Designing a minibinder against a DUF86 protein

A tryptophan, the bulkiest of side chains, sits on one of the helices that form the binding site of our target, a DUF86 domain-containing protein from Hyphomicrobiaceae. The starting design is a helical minibinder of 93 residues.

Target: MKAMKDVLIPLHDILSEIEFLHSIRDRSTFEQFKASSSDLRAAAYSVMVISEAVRRIPEDWLAEYPATPWHAIRSIGNKLRHEYQRVSEAILWGIIADSAVELEVTLRDMLGKRART

Starting binder: MTKEEAFAKVRELMRLLFEAMERAGAPPPEPYTDEVADRLLREEGGAGTPRAYVEGYDTIRLLFPLLLKSPEDKEAQAKARDEVMAYVRANPD

Structure prediction before any mutation:
Amino acid sequence: MKAMKDVLIPLHDILSEIEFLHSIRDRSTFEQFKASSSDLRAAAYSVMVISEAVRRIPEDWLAEYPATPWHAIRSIGNKLRHEYQRVSEAILWGIIADSAVELEVTLRDMLGKRART
Amino acid sequence: MTKEEAFAKVRELMRLLFEAMERAGAPPPEPYTDEVADRLLREEGGAGTPRAYVEGYDTIRLLFPLLLKSPEDKEAQAKARDEVMAYVRANPD
């Protein structure tokens, strides 16, 4: 029981970060987001946390969702850590306004299936 | 679908992405050719397998999420990607 709940921690970590990204999206236009150094940094940090947490999800679980671009999600964290100037405000905004929403749907489905086993 | 057809399908995804960039007013710095697509896909995903090509496409696509504003463009790319991923799952090399 505890060991199974521990393997679910990455899913909860990602969902928690997505909820935070939703708060930025909900309070901002793109122009306001682009002008906010603190929101830019917070969004970038949350995306890096999501990217790293995906690495801790069992590969056979990820394989059930082939429409989700898991490799790209893992790769964006590396770009943020090493080349953060190349990850533009528009890219971060697109992640929080669009990509994070799609990822949330996938992760809630995955969590629902795995929490019942 | 053959391996060569899977590679060609991912190049088609890149071409569609280039066209969406042009429609969005953000044209790519190079005009589309298969050679440009192969170079970009190799840089982001690696060479040698359709899976690596899909991974390269996904990485490039994620970096430009706002370019596909049209639901029709999103749907067409998702459908084509799903066809390649069906081949990739059936041919795990």

Every structure and every shift in binding here comes from a model judging predicted interfaces, with nothing measured. Each variant is built on the best design so far, called the reference, and compared with it. All changes are in the binder.

1. Q: What does K74H do in helix 4? A: It is predicted to destabilize the complex. K74 forms a salt bridge with target D98, while the histidine variant cannot be placed reliably. Histidine is shorter and mostly neutral, so it is probably a poor partner for that aspartate.

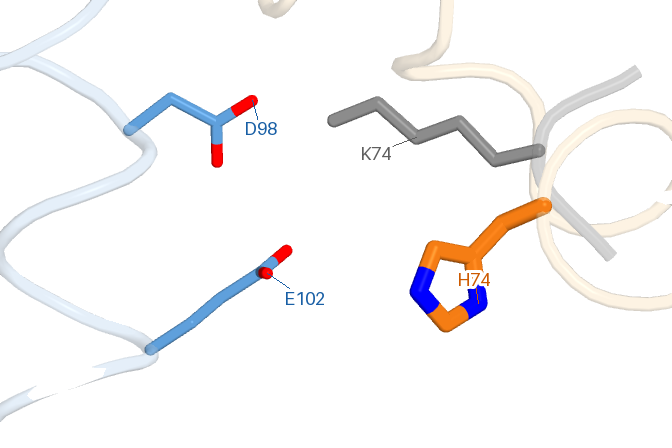
K74H near target D98 and E102, with the old side chain gray, the new one orange and target residues blue. Only one of the repeated predictions is pictured each time, with dashes for its possible hydrogen bonds; some don't hold up in repeat predictions, and the text doesn't count them.

2. Q: How does L63F fare in helix 3? A: The calculation disfavors it. L63 rests against target K79 and I91, and with phenylalanine the binding arrangement becomes uncertain. Both side chains are hydrophobic, but a rigid ring may not fit where a branched chain does.

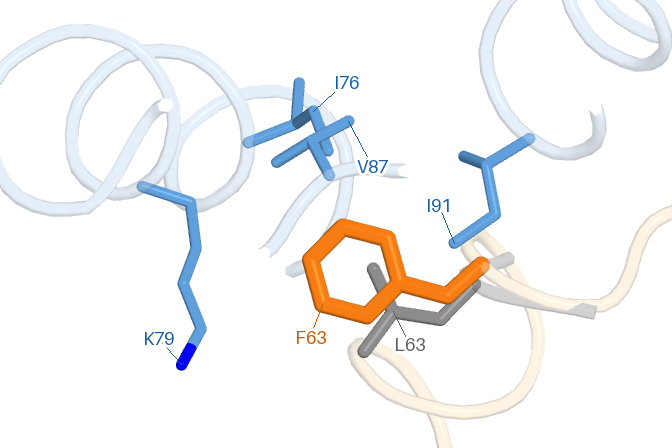
L63F with target I76, K79, V87 and I91.

3. Q: What about D58W/R81W, in helices 3 and 4? A: The pair is disfavored by the calculation. D58 lies against target P69, and R81 hydrogen-bonds to the backbone of target P66. The variant has no dependable placement. Added bulk or the loss of arginine's bond could be responsible, and neither change is tested alone.

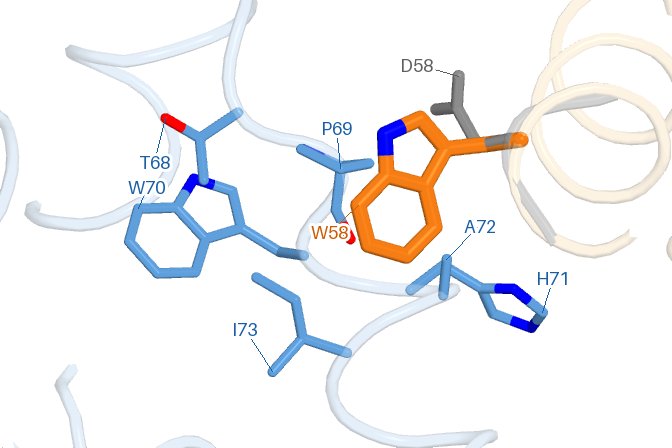
D58W, laid onto the reference pose, with target T68 through I73.

4. Q: What follows from E55K in helix 3? A: The predicted complex is destabilized. E55 sits against target H71, and the lysine variant finds no convincing position. The histidine may prefer an acidic neighbor to a positive one.

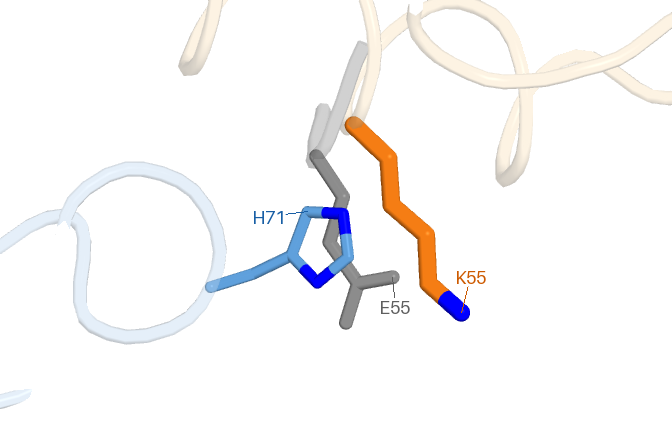
E55K beside target H71.

5. Q: And E55H at the same position? A: This change is disfavored by the calculation. In place of the glutamate's contact with target H71, the model gives only an uncertain arrangement. A nearly neutral side chain fares poorly too, hinting that the acid itself matters.

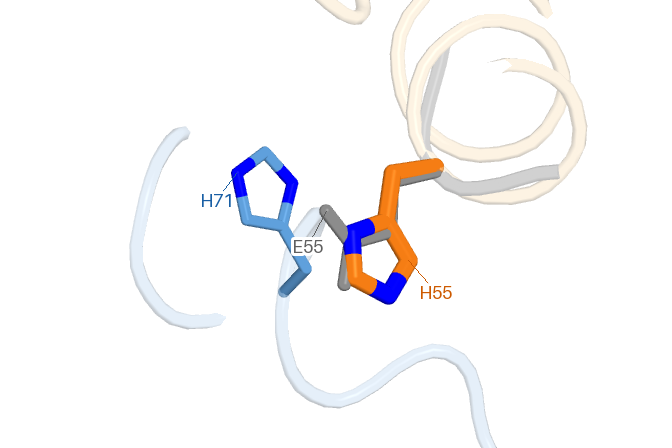
E55H beside target H71.

6. Q: What does T59S do in helix 3? A: It is predicted to destabilize the complex. T59 only grazes target H71, A72, S75 and K79, yet removing its methyl group leaves the docking in doubt. Such light contacts do not readily explain the result.

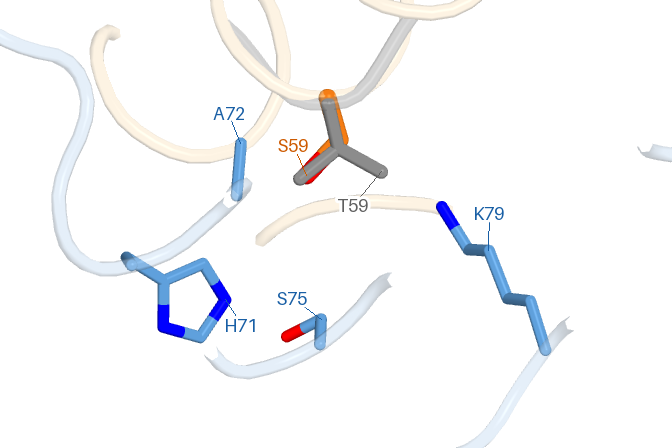
T59S with target H71, A72, S75 and K79.

7. Q: How does E44R/E55F fare, in helices 2 and 3? A: The calculation disfavors the combination. The reference has a salt bridge from E44 to target K79 and holds E55 against target H71, whereas the variant lacks a trustworthy placement. Both acids disappear together, so either loss could contribute.

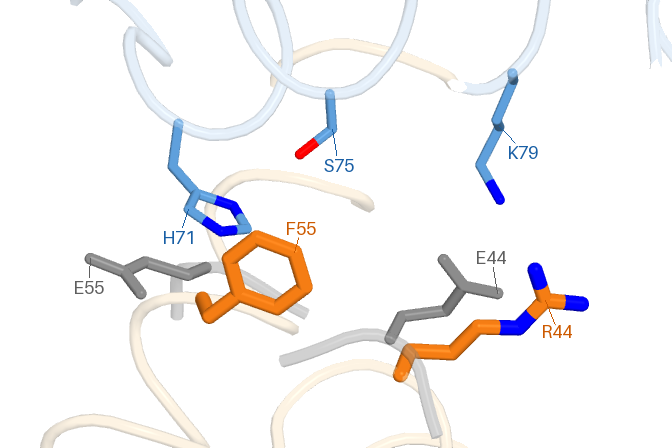
E44R/E55F, laid onto the reference pose, with target H71, S75 and K79.

8. Q: What about E44K alone? A: It is predicted to destabilize the complex. Lysine cannot supply the negative half of the salt bridge with target K79, and the model no longer settles on a binding mode. Repulsion between like charges is plausible, and would apply to the earlier arginine too.

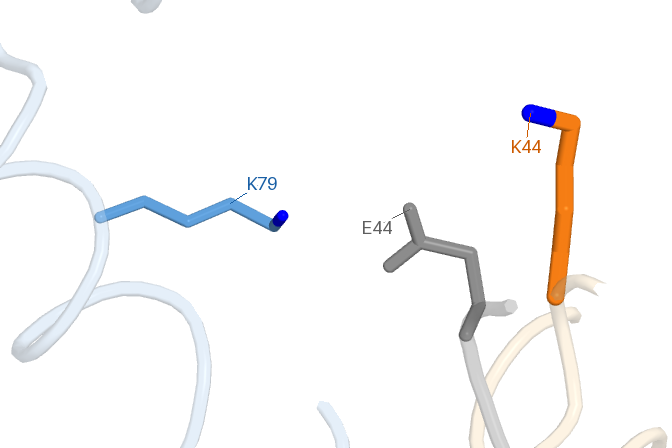
E44K, laid onto the reference pose, near target K79.

9. Q: What does F64H/L67Y do in the loop after helix 3? A: It is predicted to stabilize the complex greatly, and becomes the reference. Neither position touches the target consistently, before or after, so contacts do not explain the gain. The more polar side chains may alter the loop's preferred shape, though their effects cannot be separated.

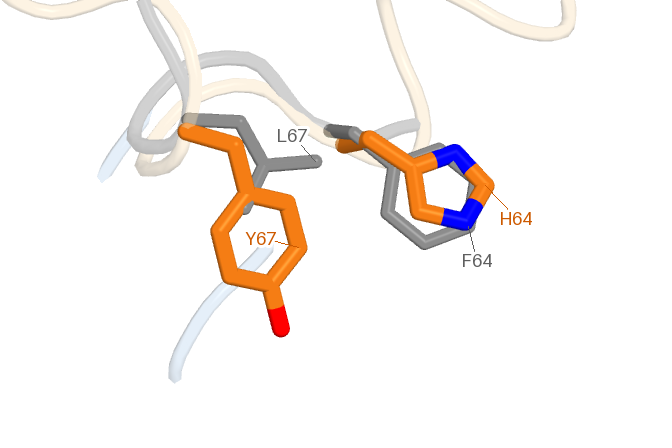
F64H/L67Y, with no target residue close enough to draw.

10. Q: How does R81K fare in helix 4? A: It is strongly disfavored by the calculation. R81 now hydrogen-bonds to the backbone of target P66 and A67, while lysine keeps only the bond to A67. The charge is unchanged, which suggests that arginine's reach and broad hydrogen-bonding tip are what suit this target loop.

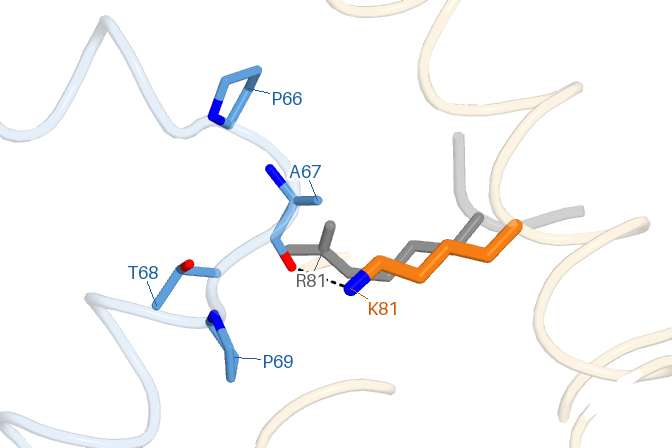
R81K with target P66, A67, T68 and P69.

11. Q: What follows from P65F, in the loop after helix 3? A: A large destabilization of the complex is predicted. P65 nestles against target I91 and G94, and the phenylalanine variant cannot be positioned with confidence. Proline is compact and restricts the backbone, so the swap may both crowd the surface and loosen the loop.

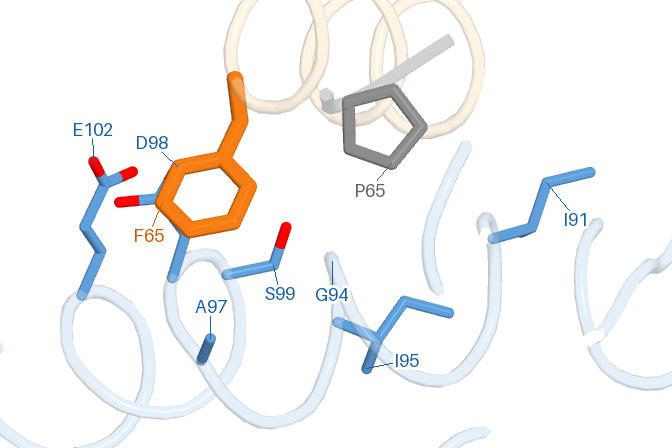
P65F, laid onto the reference pose, with nearby target residues including I91, G94, I95 and D98.

12. Q: What does K69Q do, further along that loop? A: The calculation strongly favors it, and it is carried forward. Neither lysine nor glutamine makes lasting contact with the target. Nearby, however, binder Y67 now meets target F30 and A90, while binder P65 gains A90 and leaves G94. Removing the charge may help the loop settle differently.

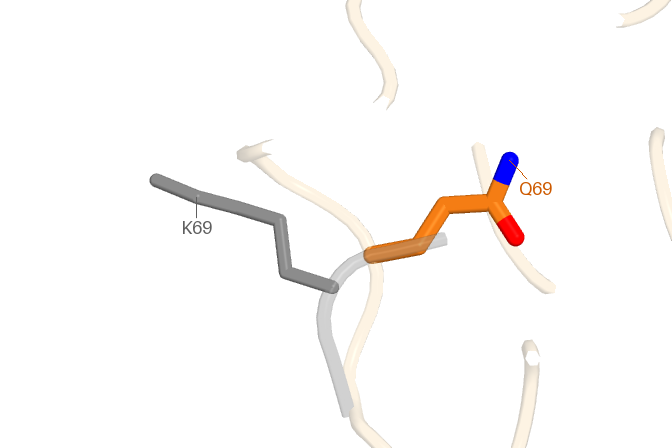
K69Q, with no target residue close enough to draw.

13. Q: What about K74D/R81Y, both in helix 4? A: This pair is predicted to destabilize the complex severely. K74 pairs with target D98, and R81 bonds to the backbone of target P66 while lying against A67. The variant's placement is unreliable. An acid facing D98 and the loss of arginine could each hurt.

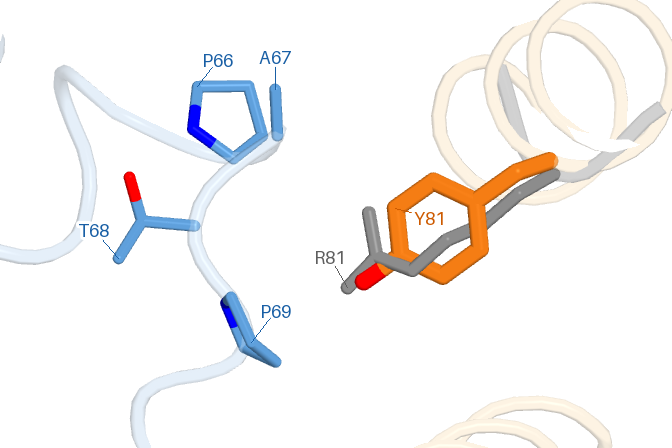
R81Y, laid onto the reference pose, with target P66, A67, T68 and P69.

14. Q: How does K3R fare in helix 1? A: It is favored by the calculation and joins the reference. Position 3 has no persistent target contact with either side chain. Binder L62 gains a contact with target I95, but how this conservative change would cause that is unclear.

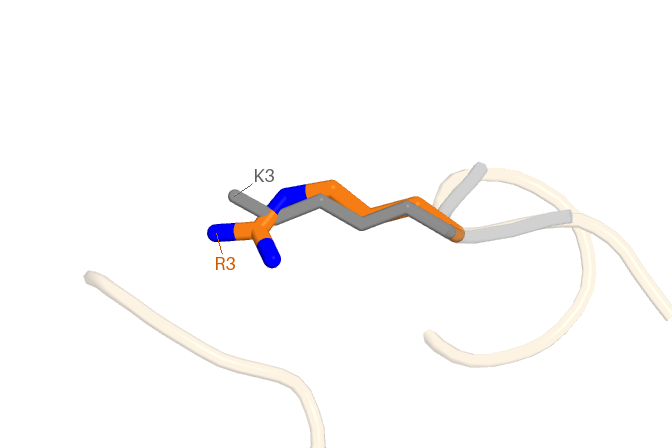
K3R, with no target residue close enough to draw.

15. Q: What does L62I/D82S do, in helices 3 and 4? A: The pair is predicted to destabilize the complex. L62 fits against target A72, I76 and I95, whereas isoleucine retains only A72. D82 merely brushes target A67, and serine makes no regular contact. Isoleucine's branching nearer the backbone may cost hydrophobic coverage, but the two changes are not tested separately.

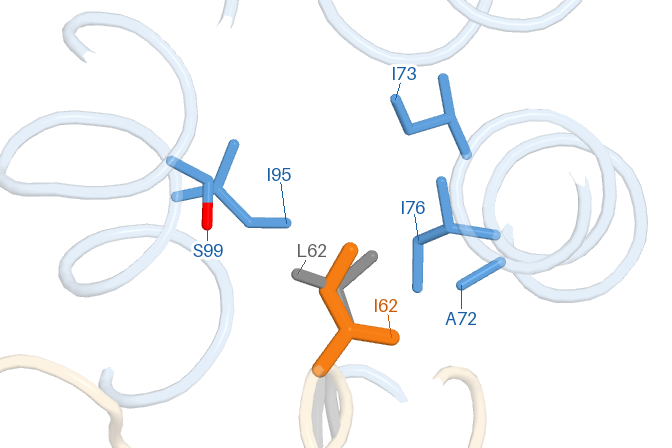
L62I with target A72, I73, I76, I95 and S99.

16. Q: What follows from K74Y in helix 4? A: The calculation disfavors it heavily. Tyrosine trades the salt bridge with target D98 for a hydrogen bond to target E102. Binder L62 also loses target I95, and binder Y67 loses target A90. Like the histidine and aspartate variants, this points to a need for positive charge here.

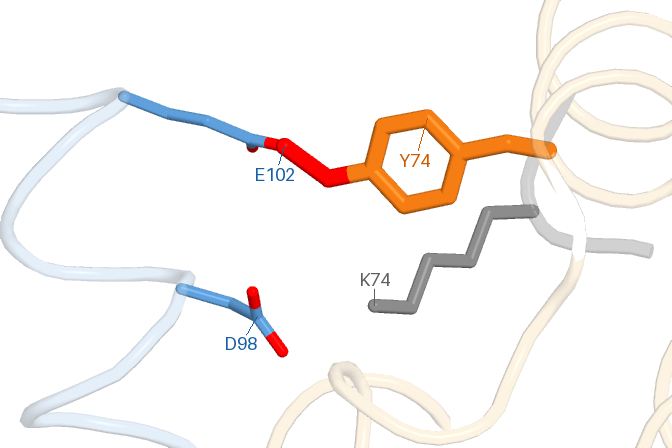
K74Y with target D98 and E102.

17. Q: How does E55D fare in helix 3? A: The predicted stability is essentially unchanged, and the reference keeps E55. Aspartate sits against target H71 just as glutamate does. Given the variants with lysine, histidine and phenylalanine, acidity seems to count for more than length.

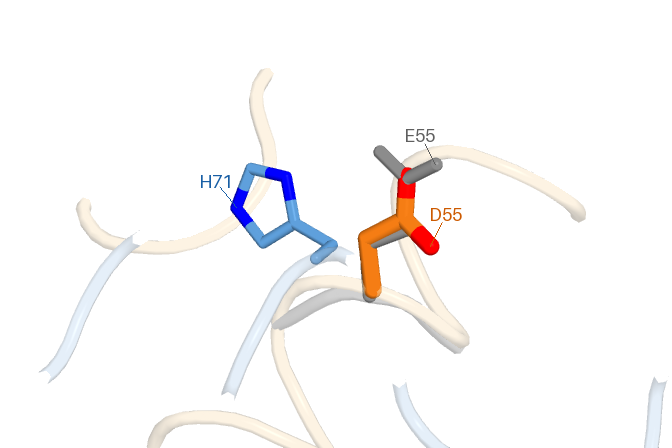
E55D beside target H71.

18. Q: What does H64L/Y67L do in the loop after helix 3? A: It is predicted to destabilize the complex substantially. Y67 by now lies against target A90, W93 and G94, and leucine holds none of these contacts. Position 64 only skims target I91 either way, while binder L63 gains target I76. Losing the broad aromatic ring is a plausible cause, though H64L may share responsibility.

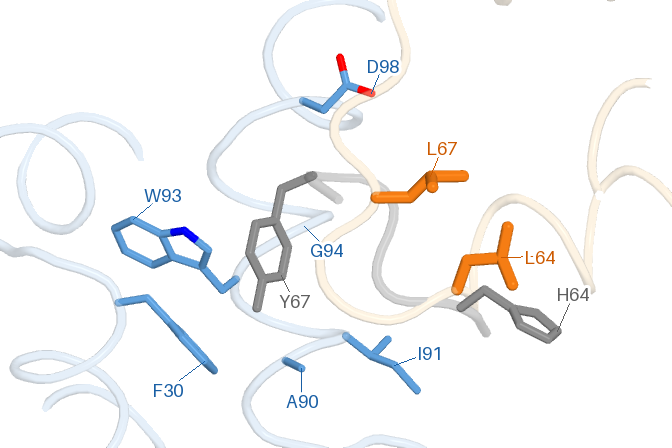
H64L/Y67L with target F30, A90, I91, W93, G94 and D98.

The best design overall is the reference from variant 14, carrying K3R/F64H/L67Y/K69Q. The calculation strongly favors it over the start, and its predicted interface is confident.

Final binder: MTREEAFAKVRELMRLLFEAMERAGAPPPEPYTDEVADRLLREEGGAGTPRAYVEGYDTIRLLHPLYLQSPEDKEAQAKARDEVMAYVRANPD

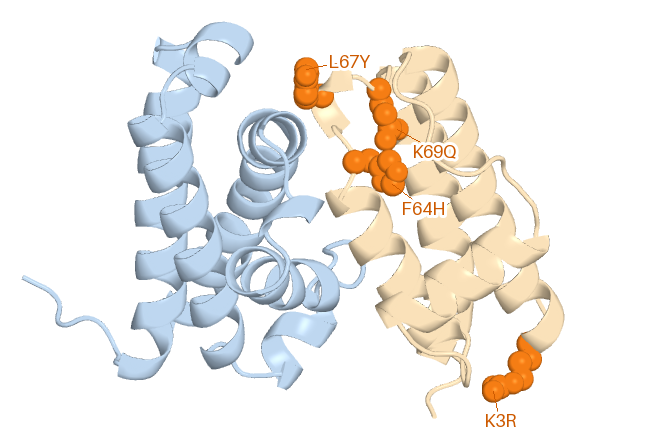
The final complex, with the target pale blue, the binder pale orange and side chains that differ from the start as orange spheres.

So what does this target want? The predictions favor matched charges: binder E44 against target K79 and R86, binder K74 against target D98, and either acid at binder position 55 beside target H71. They also favor arginine at 81, bonding to the backbone of target P66 and A67.

For close fit, they favor binder L62 over target A72, I76 and I95, binder L63 against target K79, compact P65 at target A90, and aromatic Y67 across target A90, W93 and G94. Support for L62 and Y67 comes from paired changes. Binder D58, L66 and R89 complete the interface at target P69, D98 and P66 respectively, though none is varied alone.

The predictions argue against removing or reversing the matched charges, putting phenylalanine at 63 or 65, and even the mild swaps T59S and R81K. The largest predicted gains come from the loop after helix 3, at positions with no firm target contact when they are changed, so the residues bordering the interface deserve attention too.